The starting design was a 121-residue nanobody modelled against a PqqD family protein from Eubacteriales, with its CDR3 loop lying along a target strand and reaching onto the neighbouring helices.

Target sequence: MKISKEFMLREIAGEYIVVPTGKAVFQFMGLITLNEVGRFLWELLQSKEYSMDQLIQKICQSYEVEEAVAQSDVREFIDALKSRGILSDD

Starting nanobody: QVQLQESGGGLVQAGGSLRLSCTTSGFTLSGATISWFRQAPGEEREFVGAIEWSDGSTDYADSVKGRFTISRDNAKNTFYLQMNSLKTEDTAVYYCARDDYVPFIRILGVWGQGTQVTVSS

Predicted complex (target, then binder):
Amino acid sequence: MKISKEFMLREIAGEYIVVPTGKAVFQFMGLITLNEVGRFLWELLQSKEYSMDQLIQKICQSYEVEEAVAQSDVREFIDALKSRGILSDD
Amino acid sequence: QVQLQESGGGLVQAGGSLRLSCTTSGFTLSGATISWFRQAPGEEREFVGAIEWSDGSTDYADSVKGRFTISRDNAKNTFYLQMNSLKTEDTAVYYCARDDYVPFIRILGVWGQGTQVTVSS
């Protein structure tokens, strides 16, 4: 799973706005915002391909969270990105 | 990609009924909300009602309470707006919208292209 580098992040007041560029401008109409954990996962996914298990491990290593909660939250996050066509792992 | 497609609009006499459909692509997540809006010519877009995917809870504008009902068919990723006791004031282009509120991310403002509803006296 990975995210195209055609997206930029801009920090505004402690939140991160996803700014599509290039071809992504015409594909993504609307507003996407991320919190700090969302930014962390987003930047990982823009750097290289990750599996679900690798992302969960990264979250558990970086934040105080129960693994079961991390599994559920990361799953929901990834499913949201898939539903918007942001992920390129299929 | 998430896509929204409205259908079911048309011409109907006052007092009649019409059912609109909104089909969304992709899996509908526990944090998704599907909303209906309408816009008559020269007017601002007006909230009609919404449904939470997760528990099916609904909310309606006062102008349509008791006449309009929103429902879902999770097997088809389809949401319905049942409009009963239609009035000429209900004439508008009807839009569905999807907002996703999930951990770490909010994805707001995905809209369909709209479907025309015309209520004749």

Residues are numbered sequentially along each chain, not by an antibody scheme. Binder F104, R106 and L108 formed backbone hydrogen bonds with target N35, T33 and L31, respectively, while CDR1 and the N-terminus met the target helix bearing E76, A80 and S83. All structures and effects on binding were computed, not measured. Each candidate was built from, and ranked against, the best design so far, termed the incumbent.

The first candidate was V102Y+R106Y+G109L. Binder V102 had rested on target A80, R106 had formed a salt bridge with target E15, and G109 had grazed target M29 and G30. The calculation disfavored the combination. No reliable pose emerged, so blame could not be assigned to any one substitution.

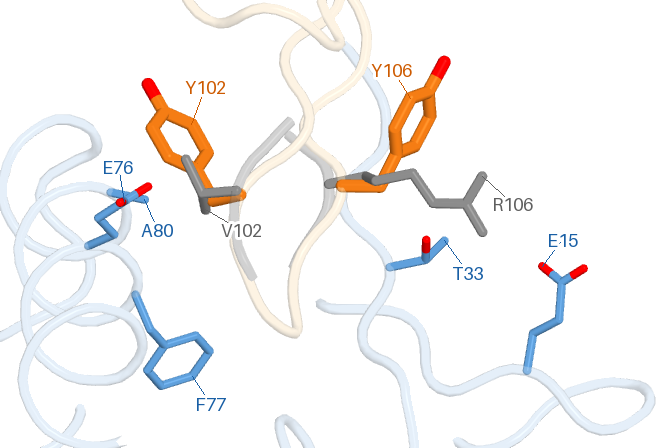
R106Y and V102Y near target E15, T33, E76 and A80, with old side chains gray, new ones orange and target residues blue. Dashes in these pictures mark polar contacts in a single prediction; the text counts only contacts that most of the models share.

In D100S+I105N+G109M, the replaced isoleucine had packed against target I32, L34 and F77, whereas D100 and G109 had made only glancing contacts. The modelled interaction became much weaker, and the binder could not be placed with confidence. A polar asparagine plausibly suited that hydrophobic patch poorly, although it was not tested alone.

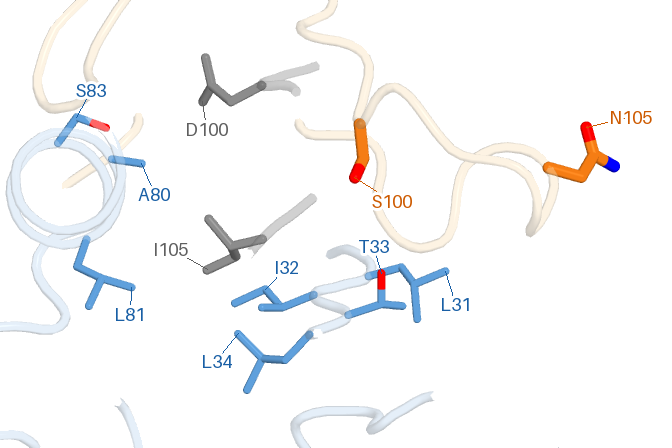
I105N and D100S, overlaid on the earlier pose, with target I32, L34 and S83.

F104N+R106G+L108E altered the phenylalanine lodged among target V37, G38, L41, V74 and F77, the arginine paired with target E15, and the leucine lying on target L31. Predicted affinity fell sharply, with no dependable pose. Stripping hydrophobic packing while making the strand-pairing segment more flexible was a likely joint cause.

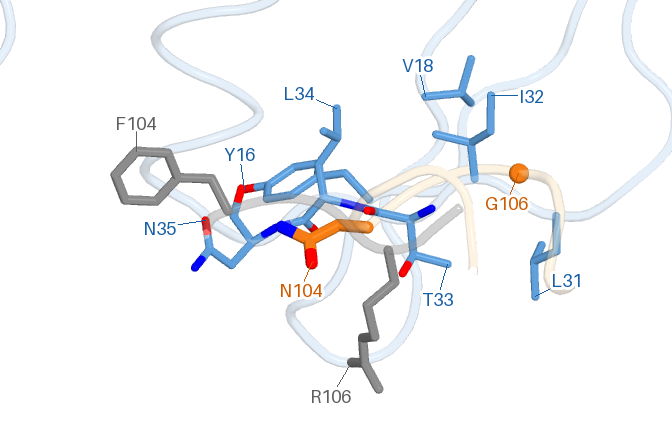
F104N and R106G, overlaid on the earlier pose, beside target L31 through N35.

R98Y replaced a binder arginine that only brushed target S83. It was expected to reduce affinity and left the pose uncertain, which so slight a contact did not explain.

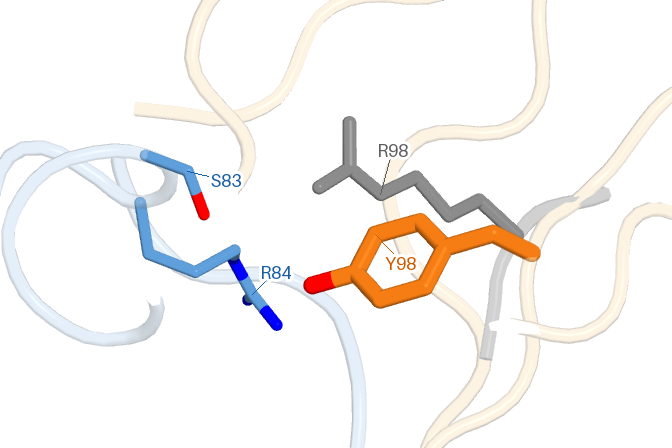
R98Y, overlaid on the earlier pose, near target S83 and R84.

F104Y added a hydroxyl to the ring held between the target helices carrying L41 and F77. The calculation favored it, and it became the incumbent. Tyrosine retained the backbone bond to target N35, though no longer packing against that residue, and still contacted target V37, G38, L41, D73, V74 and F77. The pocket apparently accommodated a slightly longer aromatic side chain, but no new hydrogen bond accounted for the gain.

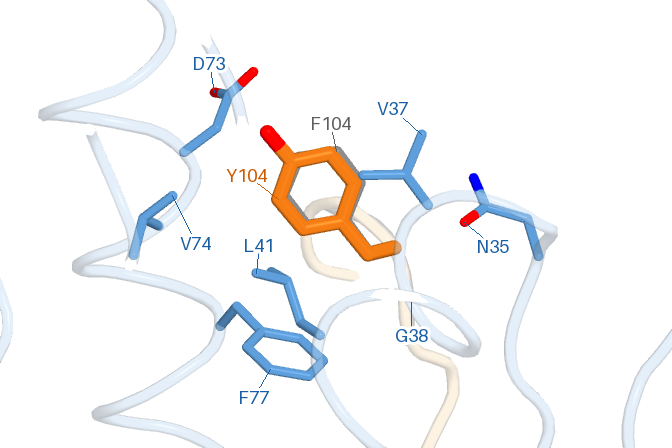
F104Y among target N35, V37, G38, L41, D73, V74 and F77.

R106K changed a residue that, in this incumbent, made only its backbone bond to target T33. Predicted binding was essentially unchanged, and arginine was retained. Lysine kept that bond and formed a salt bridge with target E15, suggesting that this charge pair added little.

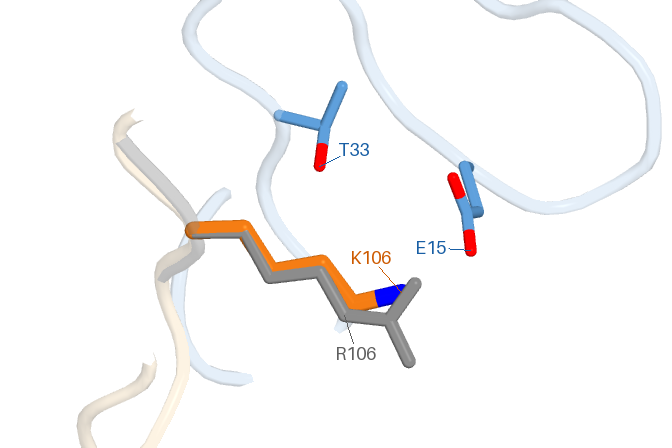
R106K with target E15 and T33.

P103R+I107W+V110W enlarged three binder residues: P103 had touched target D73 and E76, I107 target I32, A80 and R84, and V110 target R84. The candidate was strongly disfavored and yielded no trustworthy complex. The combined bulk may have kept the loop from seating.

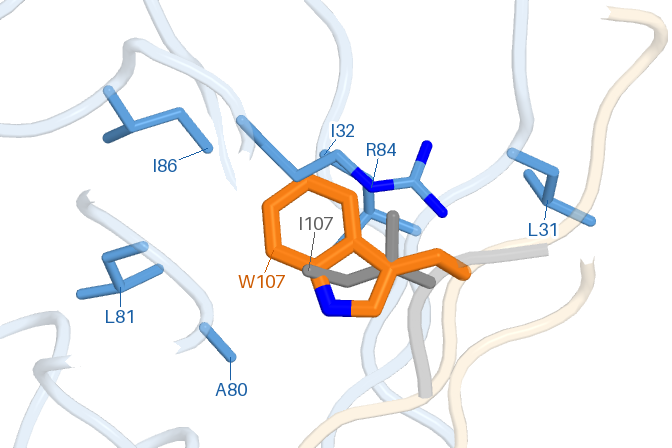
I107W with target I32, A80, L81, R84 and I86.

F27P+Y104R+I105V altered a CDR1 ring resting on target D79, K82 and S83, the pocket tyrosine, and the isoleucine against target I32, L34 and F77. The modelled interaction weakened greatly, leaving no settled pose. Burying a charge in a largely nonpolar pocket was a plausible cost, but the other substitutions could have contributed.

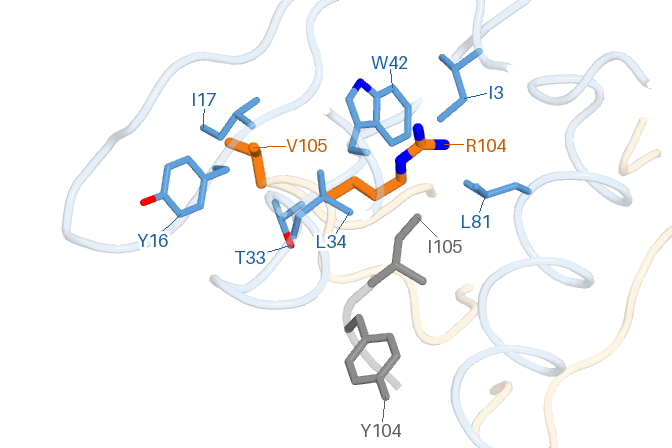
Y104R and I105V, overlaid on the earlier pose, with target T33, L34, W42 and L81.

I105M changed only the residue facing target I32, L34 and F77. The calculation was indifferent, so isoleucine stayed. Methionine preserved those contacts and also reached target L81, implying that the patch accepted more than one hydrophobic shape.

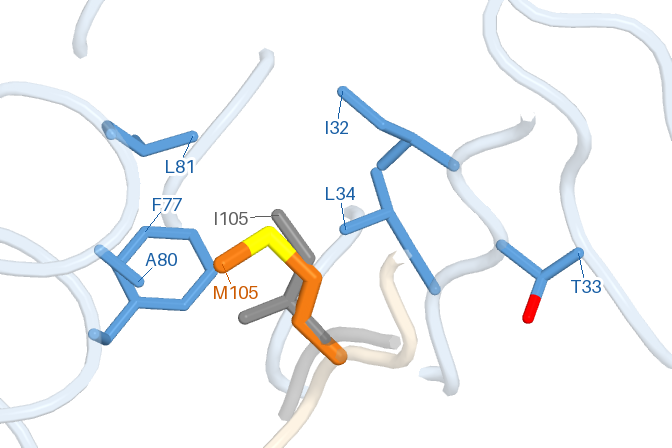
I105M against target I32, L34, F77 and L81.

R98M removed a positive charge that now lay close to the similarly charged target R84. The substitution was predicted to reduce affinity. Methionine scarcely reached R84, and the contacts did not explain the loss; arginine may have helped support the binder's own loop.

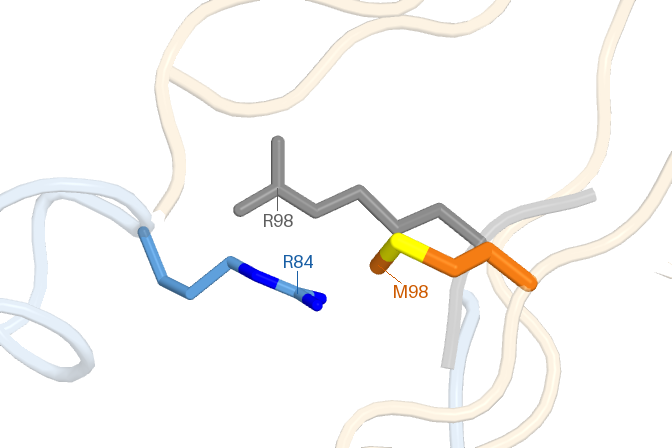
R98M beside target R84.

P103H replaced the proline lying against target D73 and E76. The calculation heavily disfavored it and gave no reliable placement. Proline's compact, rigid ring probably helped position the adjacent Y104, a reading consistent with the earlier candidate containing P103R.

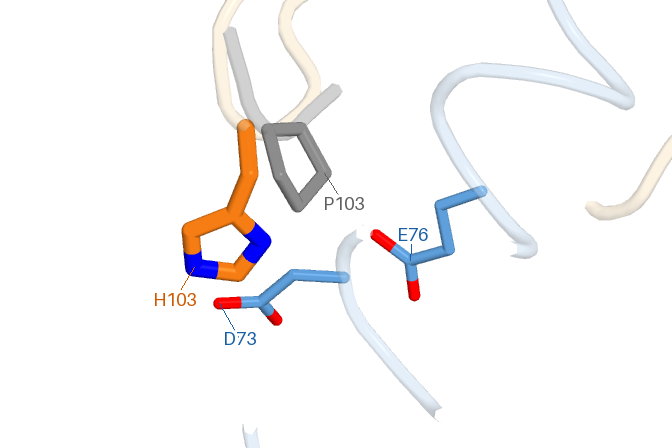
P103H with target D73 and E76.

V102G removed a side chain that by now only skimmed target E76 and A80. The modelled interaction became much stronger, and the substitution was carried forward with F104Y. Glycine itself merely grazed E76, but binder L29 gained packing on that residue, S30 a backbone hydrogen bond to it, and P103 a backbone hydrogen bond to target N35. Packing of P103 on target E76 and of I107 on target A80 was lost. A smaller, more flexible residue seemingly let both loops settle differently.

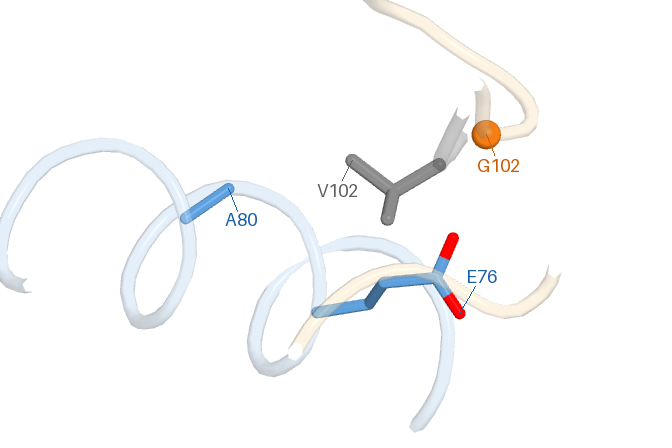
V102G near target E76 and A80.

T28E+S30K+I107F spanned both loops. Binder T28 had touched target D79, S30 had hydrogen-bonded to target E76, and I107 had lain against target I32 and R84. The combination was expected to enhance affinity and became the incumbent. E28 contacted target D79, A80 and S83, hydrogen-bonding to the serine; K30 formed a salt bridge with target D73; and F107 added contact with target A80. Both charge pairing and fuller packing may have helped, but this candidate could not separate them.

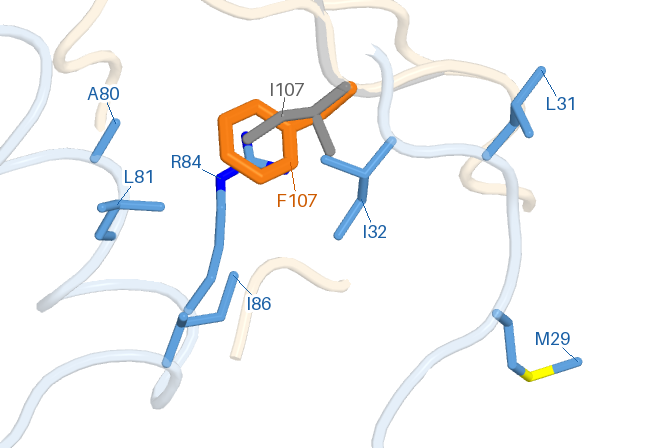
I107F among target I32, A80, L81, R84 and I86.

L108Y replaced the leucine that both packed against target L31 and paired with its backbone. The modelled interaction weakened. Tyrosine kept both contacts, and binder D100 gained packing on target R84, so the preference for leucine had no evident cause.

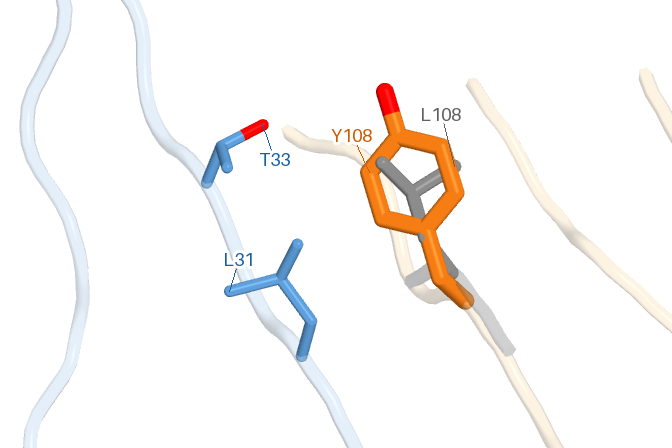
L108Y with target L31 and T33.

F107I reverted the ring spanning target I32, A80 and R84 while leaving binder E28 and K30 in place. The calculation disfavored the reversion. Isoleucine fell short of A80, and the salt bridge between binder D100 and target R84 disappeared, as did Y104's contact with target G38. This isolated a contribution from phenylalanine, probably through better filling of the space between strand and helix.

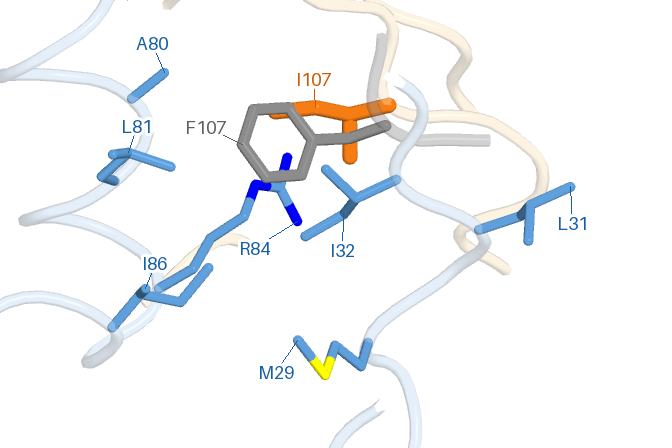
F107I with target I32, A80 and R84.

F107H put a smaller, polar ring at the same site between target I32, A80 and R84. It was expected to reduce affinity greatly. Histidine gave up that packing for hydrogen bonds with target T33, binder L108 took over the vacated site, and K30 lost its salt bridge with target D73. The loop appeared to have slipped along the strand, perhaps because the site preferred a nonpolar occupant.

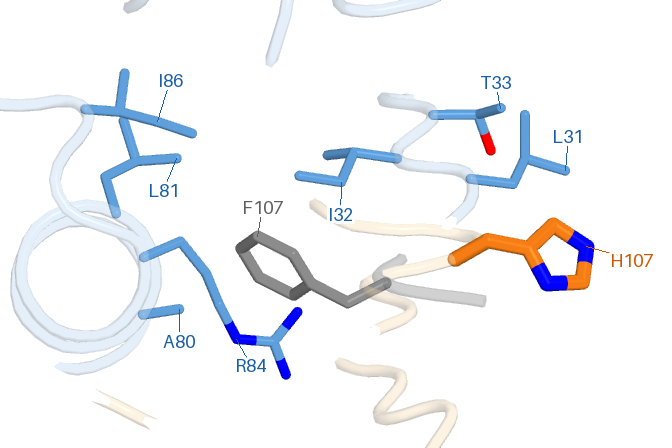
F107H with target I32, T33, A80 and R84.

L29P+F107Y+V110L changed the leucine on target E76 and A80, the same phenylalanine, and a valine that now lacked stable target contact. The modelled interaction became far weaker. Tyrosine kept the ring's contacts and added target I86, and L110 brushed target R84, but P29 hardly touched target E76 and binder E28 lost its packing on target D79 and A80. Proline may have distorted CDR1, although its effect was not isolated.

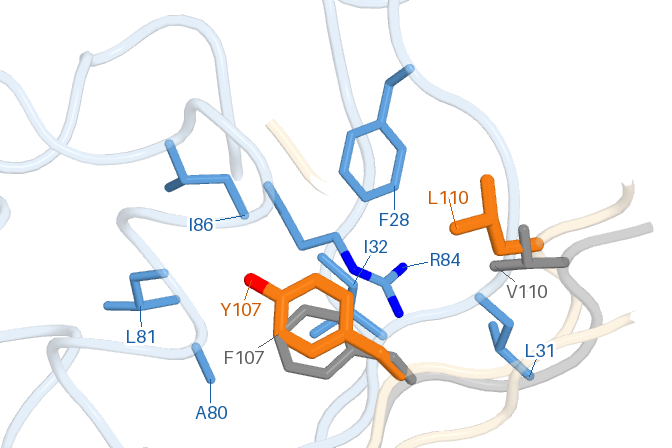
F107Y and V110L with target I32, A80, R84 and I86.

The best design in the series therefore carried T28E+S30K+V102G+F104Y+I107F, and the calculation strongly favored it over the start, with a confidently predicted interface.

Final nanobody: QVQLQESGGGLVQAGGSLRLSCTTSGFELKGATISWFRQAPGEEREFVGAIEWSDGSTDYADSVKGRFTISRDNAKNTFYLQMNSLKTEDTAVYYCARDDYGPYIRFLGVWGQGTQVTVSS

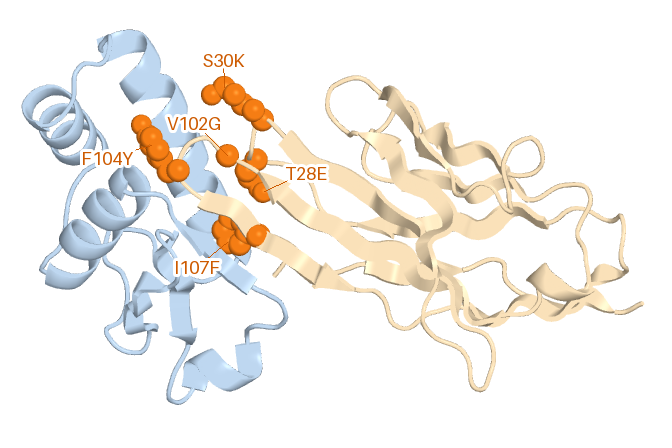
The final complex, with the target pale blue, the binder pale orange and side chains differing from the start as orange spheres.

Overall, the predictions favored a CDR3 that paired its backbone with target L31, T33 and N35 while filling the adjacent hydrophobic surface. On the binder, this meant tyrosine at 104, isoleucine or methionine at 105, phenylalanine at 107 and leucine at 108, preceded by glycine at 102 and proline at 103. Arginine and lysine served about equally at 106, and arginine was preferred at 98. In CDR1, L29 lay on the target helix between E28 and K30, whose polar contacts were favored only as part of a combination. The predictions argued against histidine at 103 or 107, tyrosine at 108, and combinations that crowded CDR3, put proline into CDR1, or replaced the hydrophobic anchors with small polar or charged residues.